Mutating a nanobody against a Paenibacillus DNA ligase family protein

The target is an ATP-dependent DNA ligase family profile domain-containing protein from an unclassified Paenibacillus.

Target sequence: MAPRTSPVIPTGPEWGYQIKWDGVRTLVRLDGNGGVEIFSKRVVPRNDRFPEIVELLSPLRIGACVLDGEIAYFDGKRPNFQRVLVGVNRKKFDDNLIFVAFDMLYDDGEDIRQLPFKDRFAKLAERLPVKTPRLFVTDLMHDGPALWEWVNTREWEGIISKRLDSPYV

Starting nanobody, numbered sequentially along the chain: QVQLQESGGGLVQAGGSLRLSCAASGITIDDAVLAWYRQTPGKQRERIAIINAGGNTKYVDSVKGRFTISRDDAKNTMYLQMNSLIPEDTAVYYCNLLELIGGSMKDFWGRGTQVTVSS

In silico complex, binder last:
């Protein structure tokens, strides 16, 4: 089997790396009292499309925040983008739908998008410290080439390289 | 409960060879990315060799042609064969295992083994 051509991955202490989860980019607003609003990246409401994720997030009592993340279908082996899209009218919840957070945009009503990514990610990790198979903060890795080798062997989507000092957007 | 244990370090004369071993317990290495790092005092830890689950290897230029990383999944162990050693190879050598566990990418590290190359 011929492996995929390795991308050029920037290196240096200013870079962090995360798995590129293959799903639907999602913004989540938590009001701090069980209220959950899910939006597409274009801020289109999506609660009706992902009731499993609304139910997953509604027990959280981590304060008001806006999270940036991915809704993925993940059975423990490989993300399946097509399964995220299938079953818009499913009759029962699918336990393989997960939410993976990778950034935080608002912290108790404060717009933190101007803070460096490393600081926004640190706040996210503090706010959501508990990880379960269905709800977690994706890890921020320091060795991009090693992470690429891991995803490439499994033919996952890839990795995202982020400058630690960058603002959001 | 995951543990990595390095062995095989020590003192060797320049031009000599050593073989490092890293035995894993609490996890199988079959699907993991495995690597050797080294660290000299006052410097950051440097990855010098990496081997993926498919057996493909990569090396930094300073060790290419002299060092060989390998894995024996049946013995749950990886190795670093170090030939033509030079005093600049003196360092603490660490094994590293990268794997997805419970939806989270985990790095596991050994405690390190000293390699000292005398001139």
């Amino acid at each position: 089997m011929a492996p995929r051509t390795s991308p050029v991955i920037p290196t240096g202490p200013e870079w962090g790396y995360q798995i590129k989860w293959d799903g639907v980019r999602t913004l989540v607003r938590l009001d701090g009292n069980g209220g959950v609003e899910i939006f597409s990246k274009r801020v289109v409401p999506r609660n009706d499309r992902f009731p499993e994720i609304v139910e997953l997030l509604s027990p959280l009592r981590i304060g008001a925040c806006v999270l940036d993340g991915e809704i993925a279908y993940f059975d423990g082996k490989r993300p399946n983008f097509q399964r995220v899209l299938v079953g818009v009218n499913r009759k029962k919840f699918d336990d393989n739908l997960i939410f993976v957070a990778f950034d935080m945009l608002y912290d108790d009503g404060e717009d933190i998008r101007q803070l460096p990514f490393k600081d926004r990610f640190a706040k996210l990790a503090e706010r959501l410290p508990v990880k379960t198979p269905r709800l977690f903060v994706t890890d921020l890795m320091h060795d991009g080439p090693a992470l690429w080798e891991w995803v490439n062997t499994r033919e996952w989507e890839g990795i995202i390289s982020k400058r630690l000092d960058s603002p959001y957007v | 409960q995951v543990q990595l244990q390095e062995s095989g370090g020590g003192l060797v004369q320049a031009g000599g060879s050593l073989r490092l071993s890293c035995a894993a317990s609490g996890i199988t290495i079959d699907d993991a990315v495995l690597a050797w790092y080294r660290q000299t005092p006052g410097k950051q830890r440097e990855r010098i060799a990496i081997i993926n689950a498919g057996g493909n290897t990569k090396y930094v230029d300073s060790v290419k042609g002299r060092f060989t990383i390998s894995r024996d999944d049946a013995k749950n162990t990886m190795y670093l064969q170090m030939n033509s050693l030079i005093p600049e190879d003196t360092a603490v050598y660490y094994c590293n295992l990268l794997e997805l566990i419970g939806g989270s990418m985990k790095d596991f590290w050994g405690r390190g083994t000293q390699v000292t190359v005398s001139s």

Every structure and outcome here is a computer prediction, not a laboratory measurement.

1. What's the verdict on I50V, in the binder's CDR2? Prediction: very unfavourable, with much weaker binding. In the starting design, our first baseline, I50 rests against target A146 and E149. The mutant cannot be placed reliably on the target. Valine is one carbon shorter and may leave a gap.

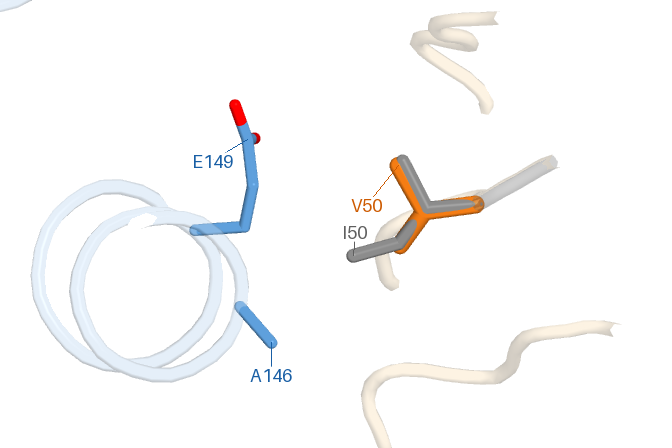
I50V overlaid on the baseline pose near A146 and E149, with the old side chain gray, the new one orange and target residues blue. The close-ups each come from a single predicted structure, whose polar contacts are dashed; the discussion ignores those that don't recur across predictions.

2. Quick check on G54R, in CDR2: gain, loss or wash? Prediction: a wash. Glycine only grazes target T153, whereas arginine lies against it and hydrogen-bonds to its backbone. The added contact brings no clear benefit, so the baseline stays.

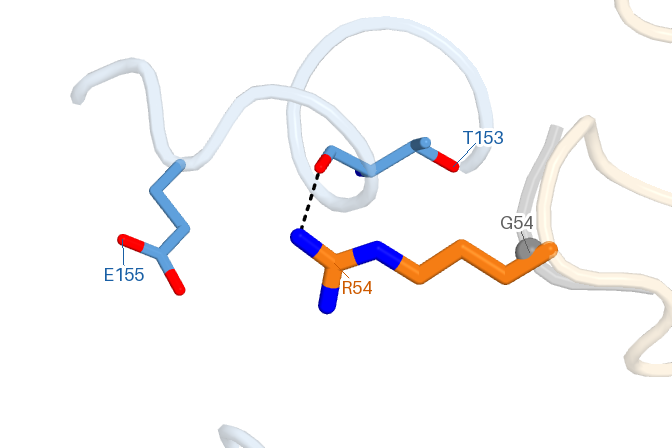
G54R beside target T153 and E155.

3. Would D31E/G54R/D107F, one mutation per CDR, compromise the binder's hold? Prediction: unlikely; the hold should tighten. The longer E31 keeps its backbone hydrogen bond to target R154 and adds a salt bridge to it. R54 pairs with target E155, and F107 covers target M141 and A146, where aspartate made little contact. Binder N52 and K58 each lose a hydrogen bond. Since G54R alone was neutral, the gain probably needs at least one of the other mutations. This mutant becomes the baseline.

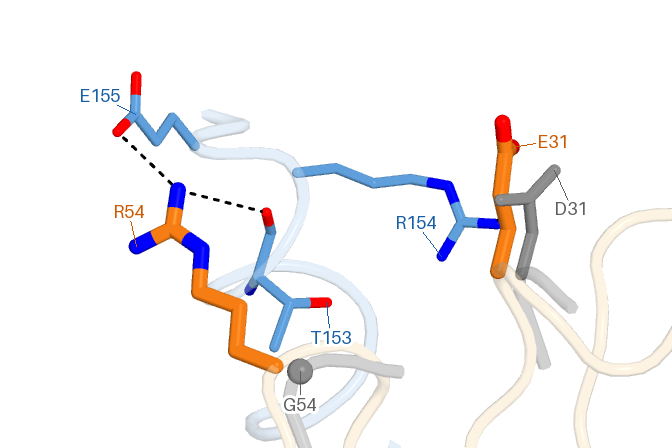
D31E and G54R with target T153, R154 and E155.

4. Should N52S/L100W/M105Y, in CDR2 and CDR3, bind worse than the baseline? Prediction: yes, far worse. In the baseline, N52 hydrogen-bonds to target E149, L100 touches target W150 and W156, and M105 nestles among target I19, M141, L147 and W150. No dependable complex emerges. The larger rings may crowd these hydrophobic sites, but no single mutation can be blamed.

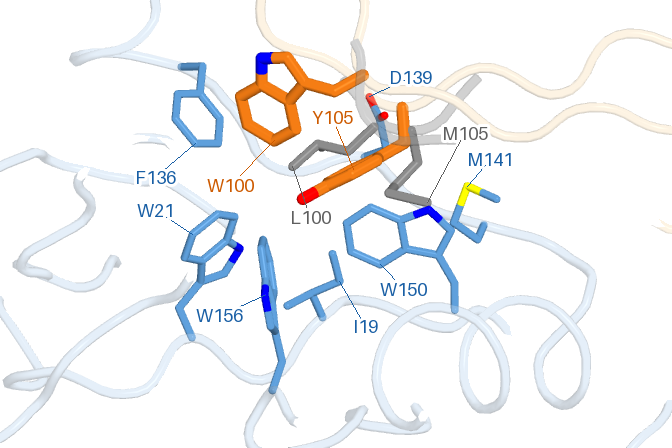
M105Y and L100W amid target I19, M141, W150 and W156.

5. Is E31D/A32D/S104Y, in CDR1 and CDR3, likely to make the binder stickier? Prediction: no, much less sticky. The mutations shorten the acid paired with target R154, charge a position with no steady contact, and replace the serine hydrogen-bonded to target K131. The mutant's placement is too uncertain to show which matters.

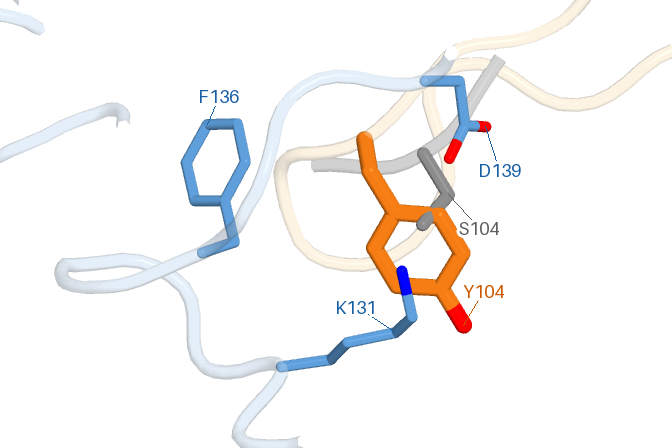
S104Y near target K131, F136 and D139.

6. What's the verdict on N52I/E99Y/G103K, in CDR2 and CDR3? Prediction: strongly unfavourable. Isoleucine cannot make N52's side-chain hydrogen bonds, and tyrosine cannot replace E99's salt bridge to target R154. Lysine also brings a charge close to target F136. Any of these could contribute, as the model finds no convincing arrangement.

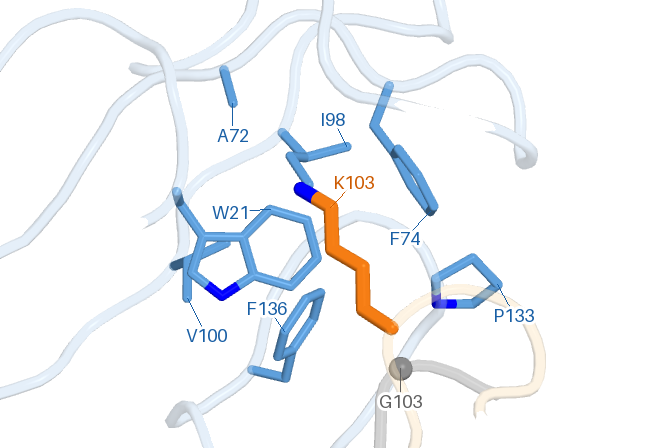
G103K overlaid on the baseline pose near target W21, F74, P133 and F136.

7. Gain, loss or wash for I50Y/K58Y/E99L, in CDR2 and CDR3? Prediction: a large loss. Two salt bridges become impossible, K58 to target E149 and E99 to target R154, while a bulky ring replaces I50 beside target A146. Lost charge pairing is a plausible cause, though no trustworthy structure supports it.

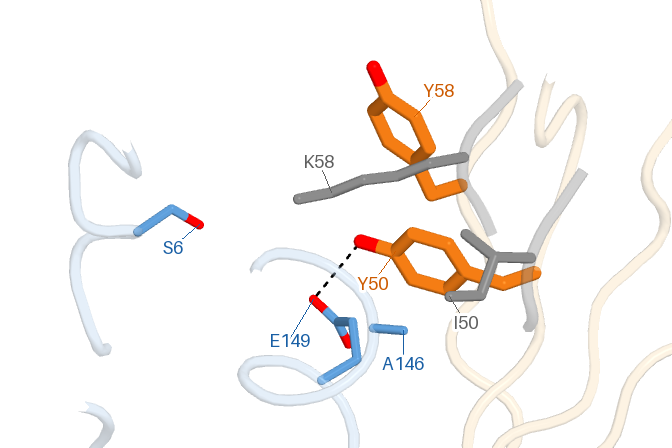
I50Y and K58Y with target S6, A146 and E149.

8. Would V33I/A53F/E99D, spanning all three CDRs, loosen the hold? Prediction: yes, severely. V33 already meets target E149 and W150, and A53 skims target T153, so larger groups may not fit. Aspartate keeps E99's charge but may fall short of target R154. With the binding geometry unresolved, these remain guesses.

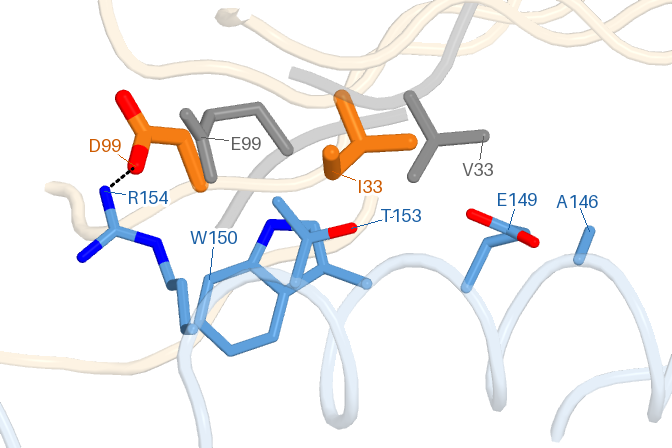
V33I and E99D with target E149, W150, T153 and R154.

9. Should L100M, in CDR3, bind worse than the baseline? Prediction: no, it should bind better. Methionine keeps leucine's contacts with target W150 and W156 and also reaches target W21. Its flexible, unbranched chain seems to suit this cluster of rings. Binder K58 also regains its hydrogen bond to target S6. L100M joins the baseline.

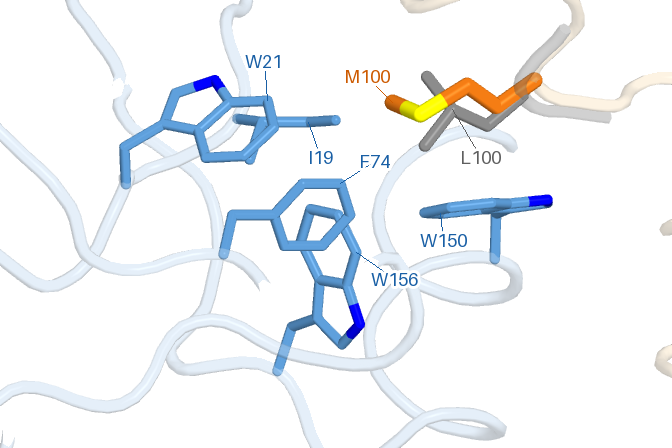
L100M among target W21, F74, W150 and W156.

10. Does R54Q/K58W/F107I, in CDR2 and CDR3, make the binder stickier? Prediction: no, less sticky. Q54 still touches target T153 but loses the salt bridge to target E155. W58 gives up lysine's links to target S6 and E149, and I107 retains only target M141. All three positions lose contacts, so they may share the cost.

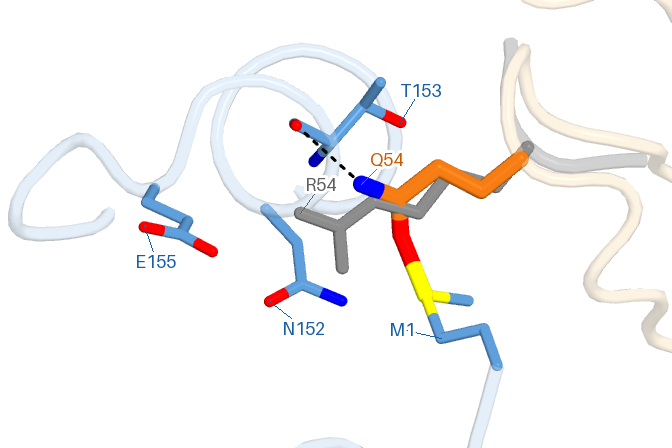
R54Q near target N152, T153 and E155.

11. What's the verdict on V33E/S104V/M105I, in CDR1 and CDR3? Prediction: unfavourable, with far weaker binding. E33 puts an acid next to target E149, V104 lacks serine's hydroxyl for target K131, and branched I105 may fit methionine's pocket poorly. No credible bound structure is available to separate these effects.

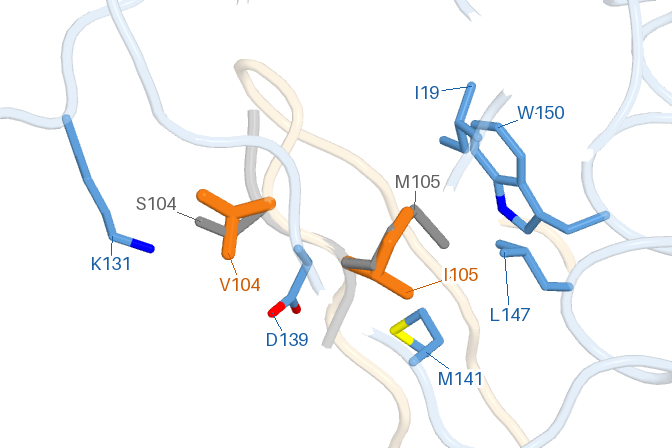
M105I and S104V with target I19, K131, M141 and L147.

12. Is G103M, in CDR3, a gain, a loss or a wash? Prediction: a large gain. Glycine only brushes target F136 and D139, while methionine settles against target W21, F74, P133 and F136. It probably buries a hydrophobic patch that glycine leaves open. The similarly long but charged lysine fared badly in mutant 6, although alongside other mutations. G103M is carried forward.

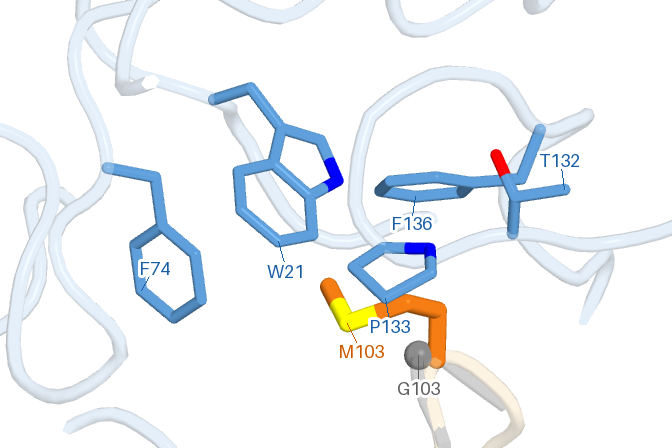
G103M with target W21, F74, P133 and F136.

13. Would M105Q, in CDR3, compromise the hold? Prediction: yes, badly. Glutamine keeps the backbone hydrogen bond to target D139 and still touches target I19 and M141, but loses target L147 and W150. Although similar to methionine in size, its polar amide is probably costly to bury here.

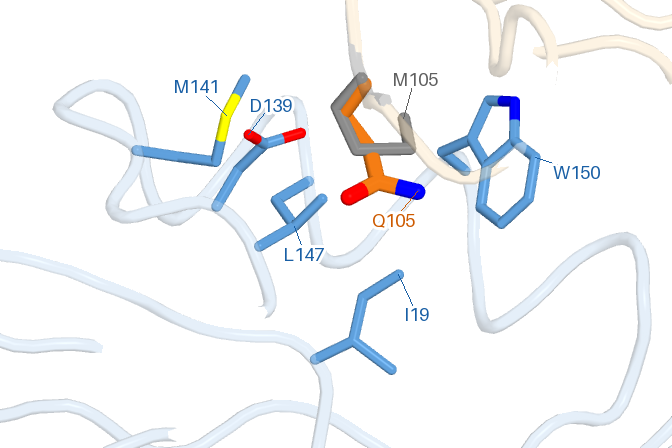
M105Q amid target I19, D139, M141, L147 and W150.

14. Should N52W, in CDR2, bind worse than the baseline? Prediction: yes, much worse. Tryptophan leans on target E149 but loses asparagine's hydrogen bond to it and the contact with target T153. Binder I50, R54 and K58 also lose contacts, suggesting that the ring displaces the loop.

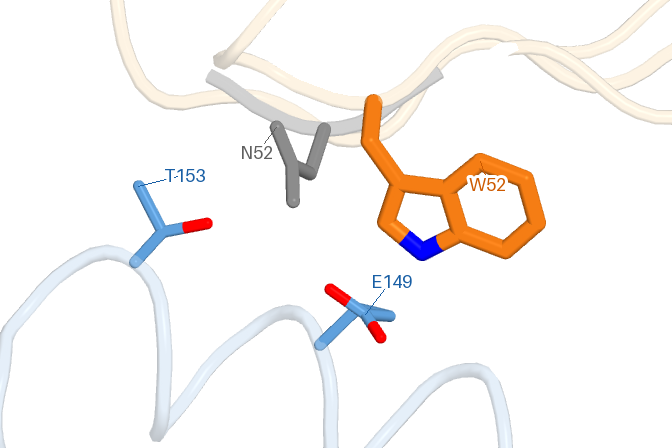
N52W beside target E149 and T153.

15. Is N52R likely to make the binder stickier? Prediction: no, far less sticky. Arginine forms a salt bridge with target E149, yet it no longer touches target T153. Binder E31 loses its salt bridge, and binder I50 and A53 lose contacts too. The new charge pair apparently cannot make up for a poorer fit.

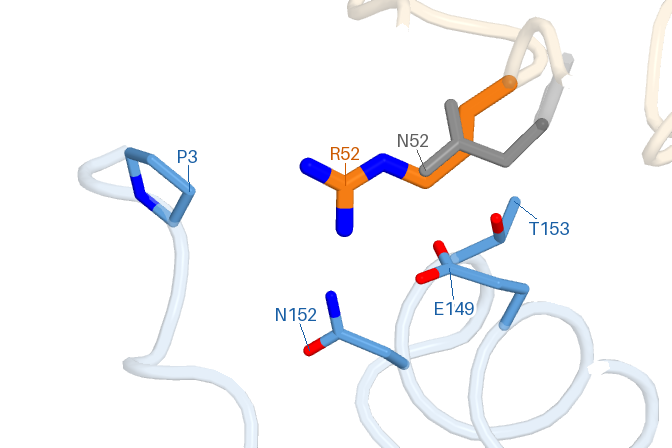
N52R with target E149, N152 and T153.

The best design is mutant 12, which carries D31E/G54R/L100M/G103M/D107F. It has a confidently modelled interface and is predicted to bind far better than the start.

Final sequence: QVQLQESGGGLVQAGGSLRLSCAASGITIDEAVLAWYRQTPGKQRERIAIINARGNTKYVDSVKGRFTISRDDAKNTMYLQMNSLIPEDTAVYYCNLLEMIGMSMKFFWGRGTQVTVSS

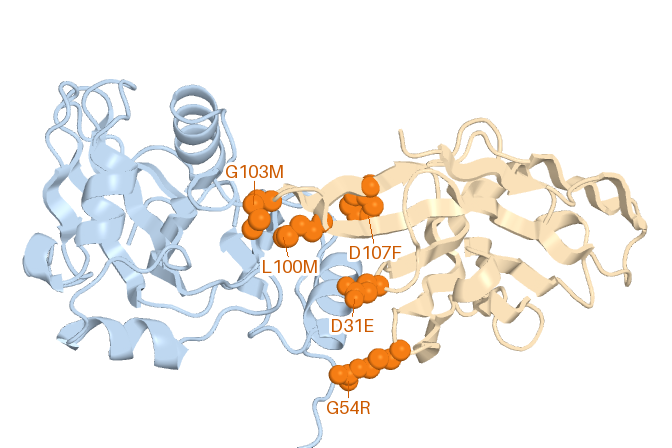
The whole final complex, with the target pale blue, the binder pale orange and the mutated side chains as orange spheres.

What does this target want? The predictions favor flexible, nonpolar side chains in CDR3: methionine at binder positions 100 and 103 against the target's aromatic residues, and at 105 in the pocket lined by target I19, M141, L147 and W150. Along the target helix, they favor keeping binder I50 against A146 and the compact, polar binder N52 against E149.

Around this core, the favored design has acids at binder 31 and 99 for target R154, bases at 54 and 58 for target E155 and E149, and F107 over target M141. Support for these is less direct, coming mostly from combined mutations. Binder Y37 and R47, never varied, hold target D143.

The predictions argue against shortening I50, enlarging N52, making position 105 polar, or stripping out several salt bridges at once.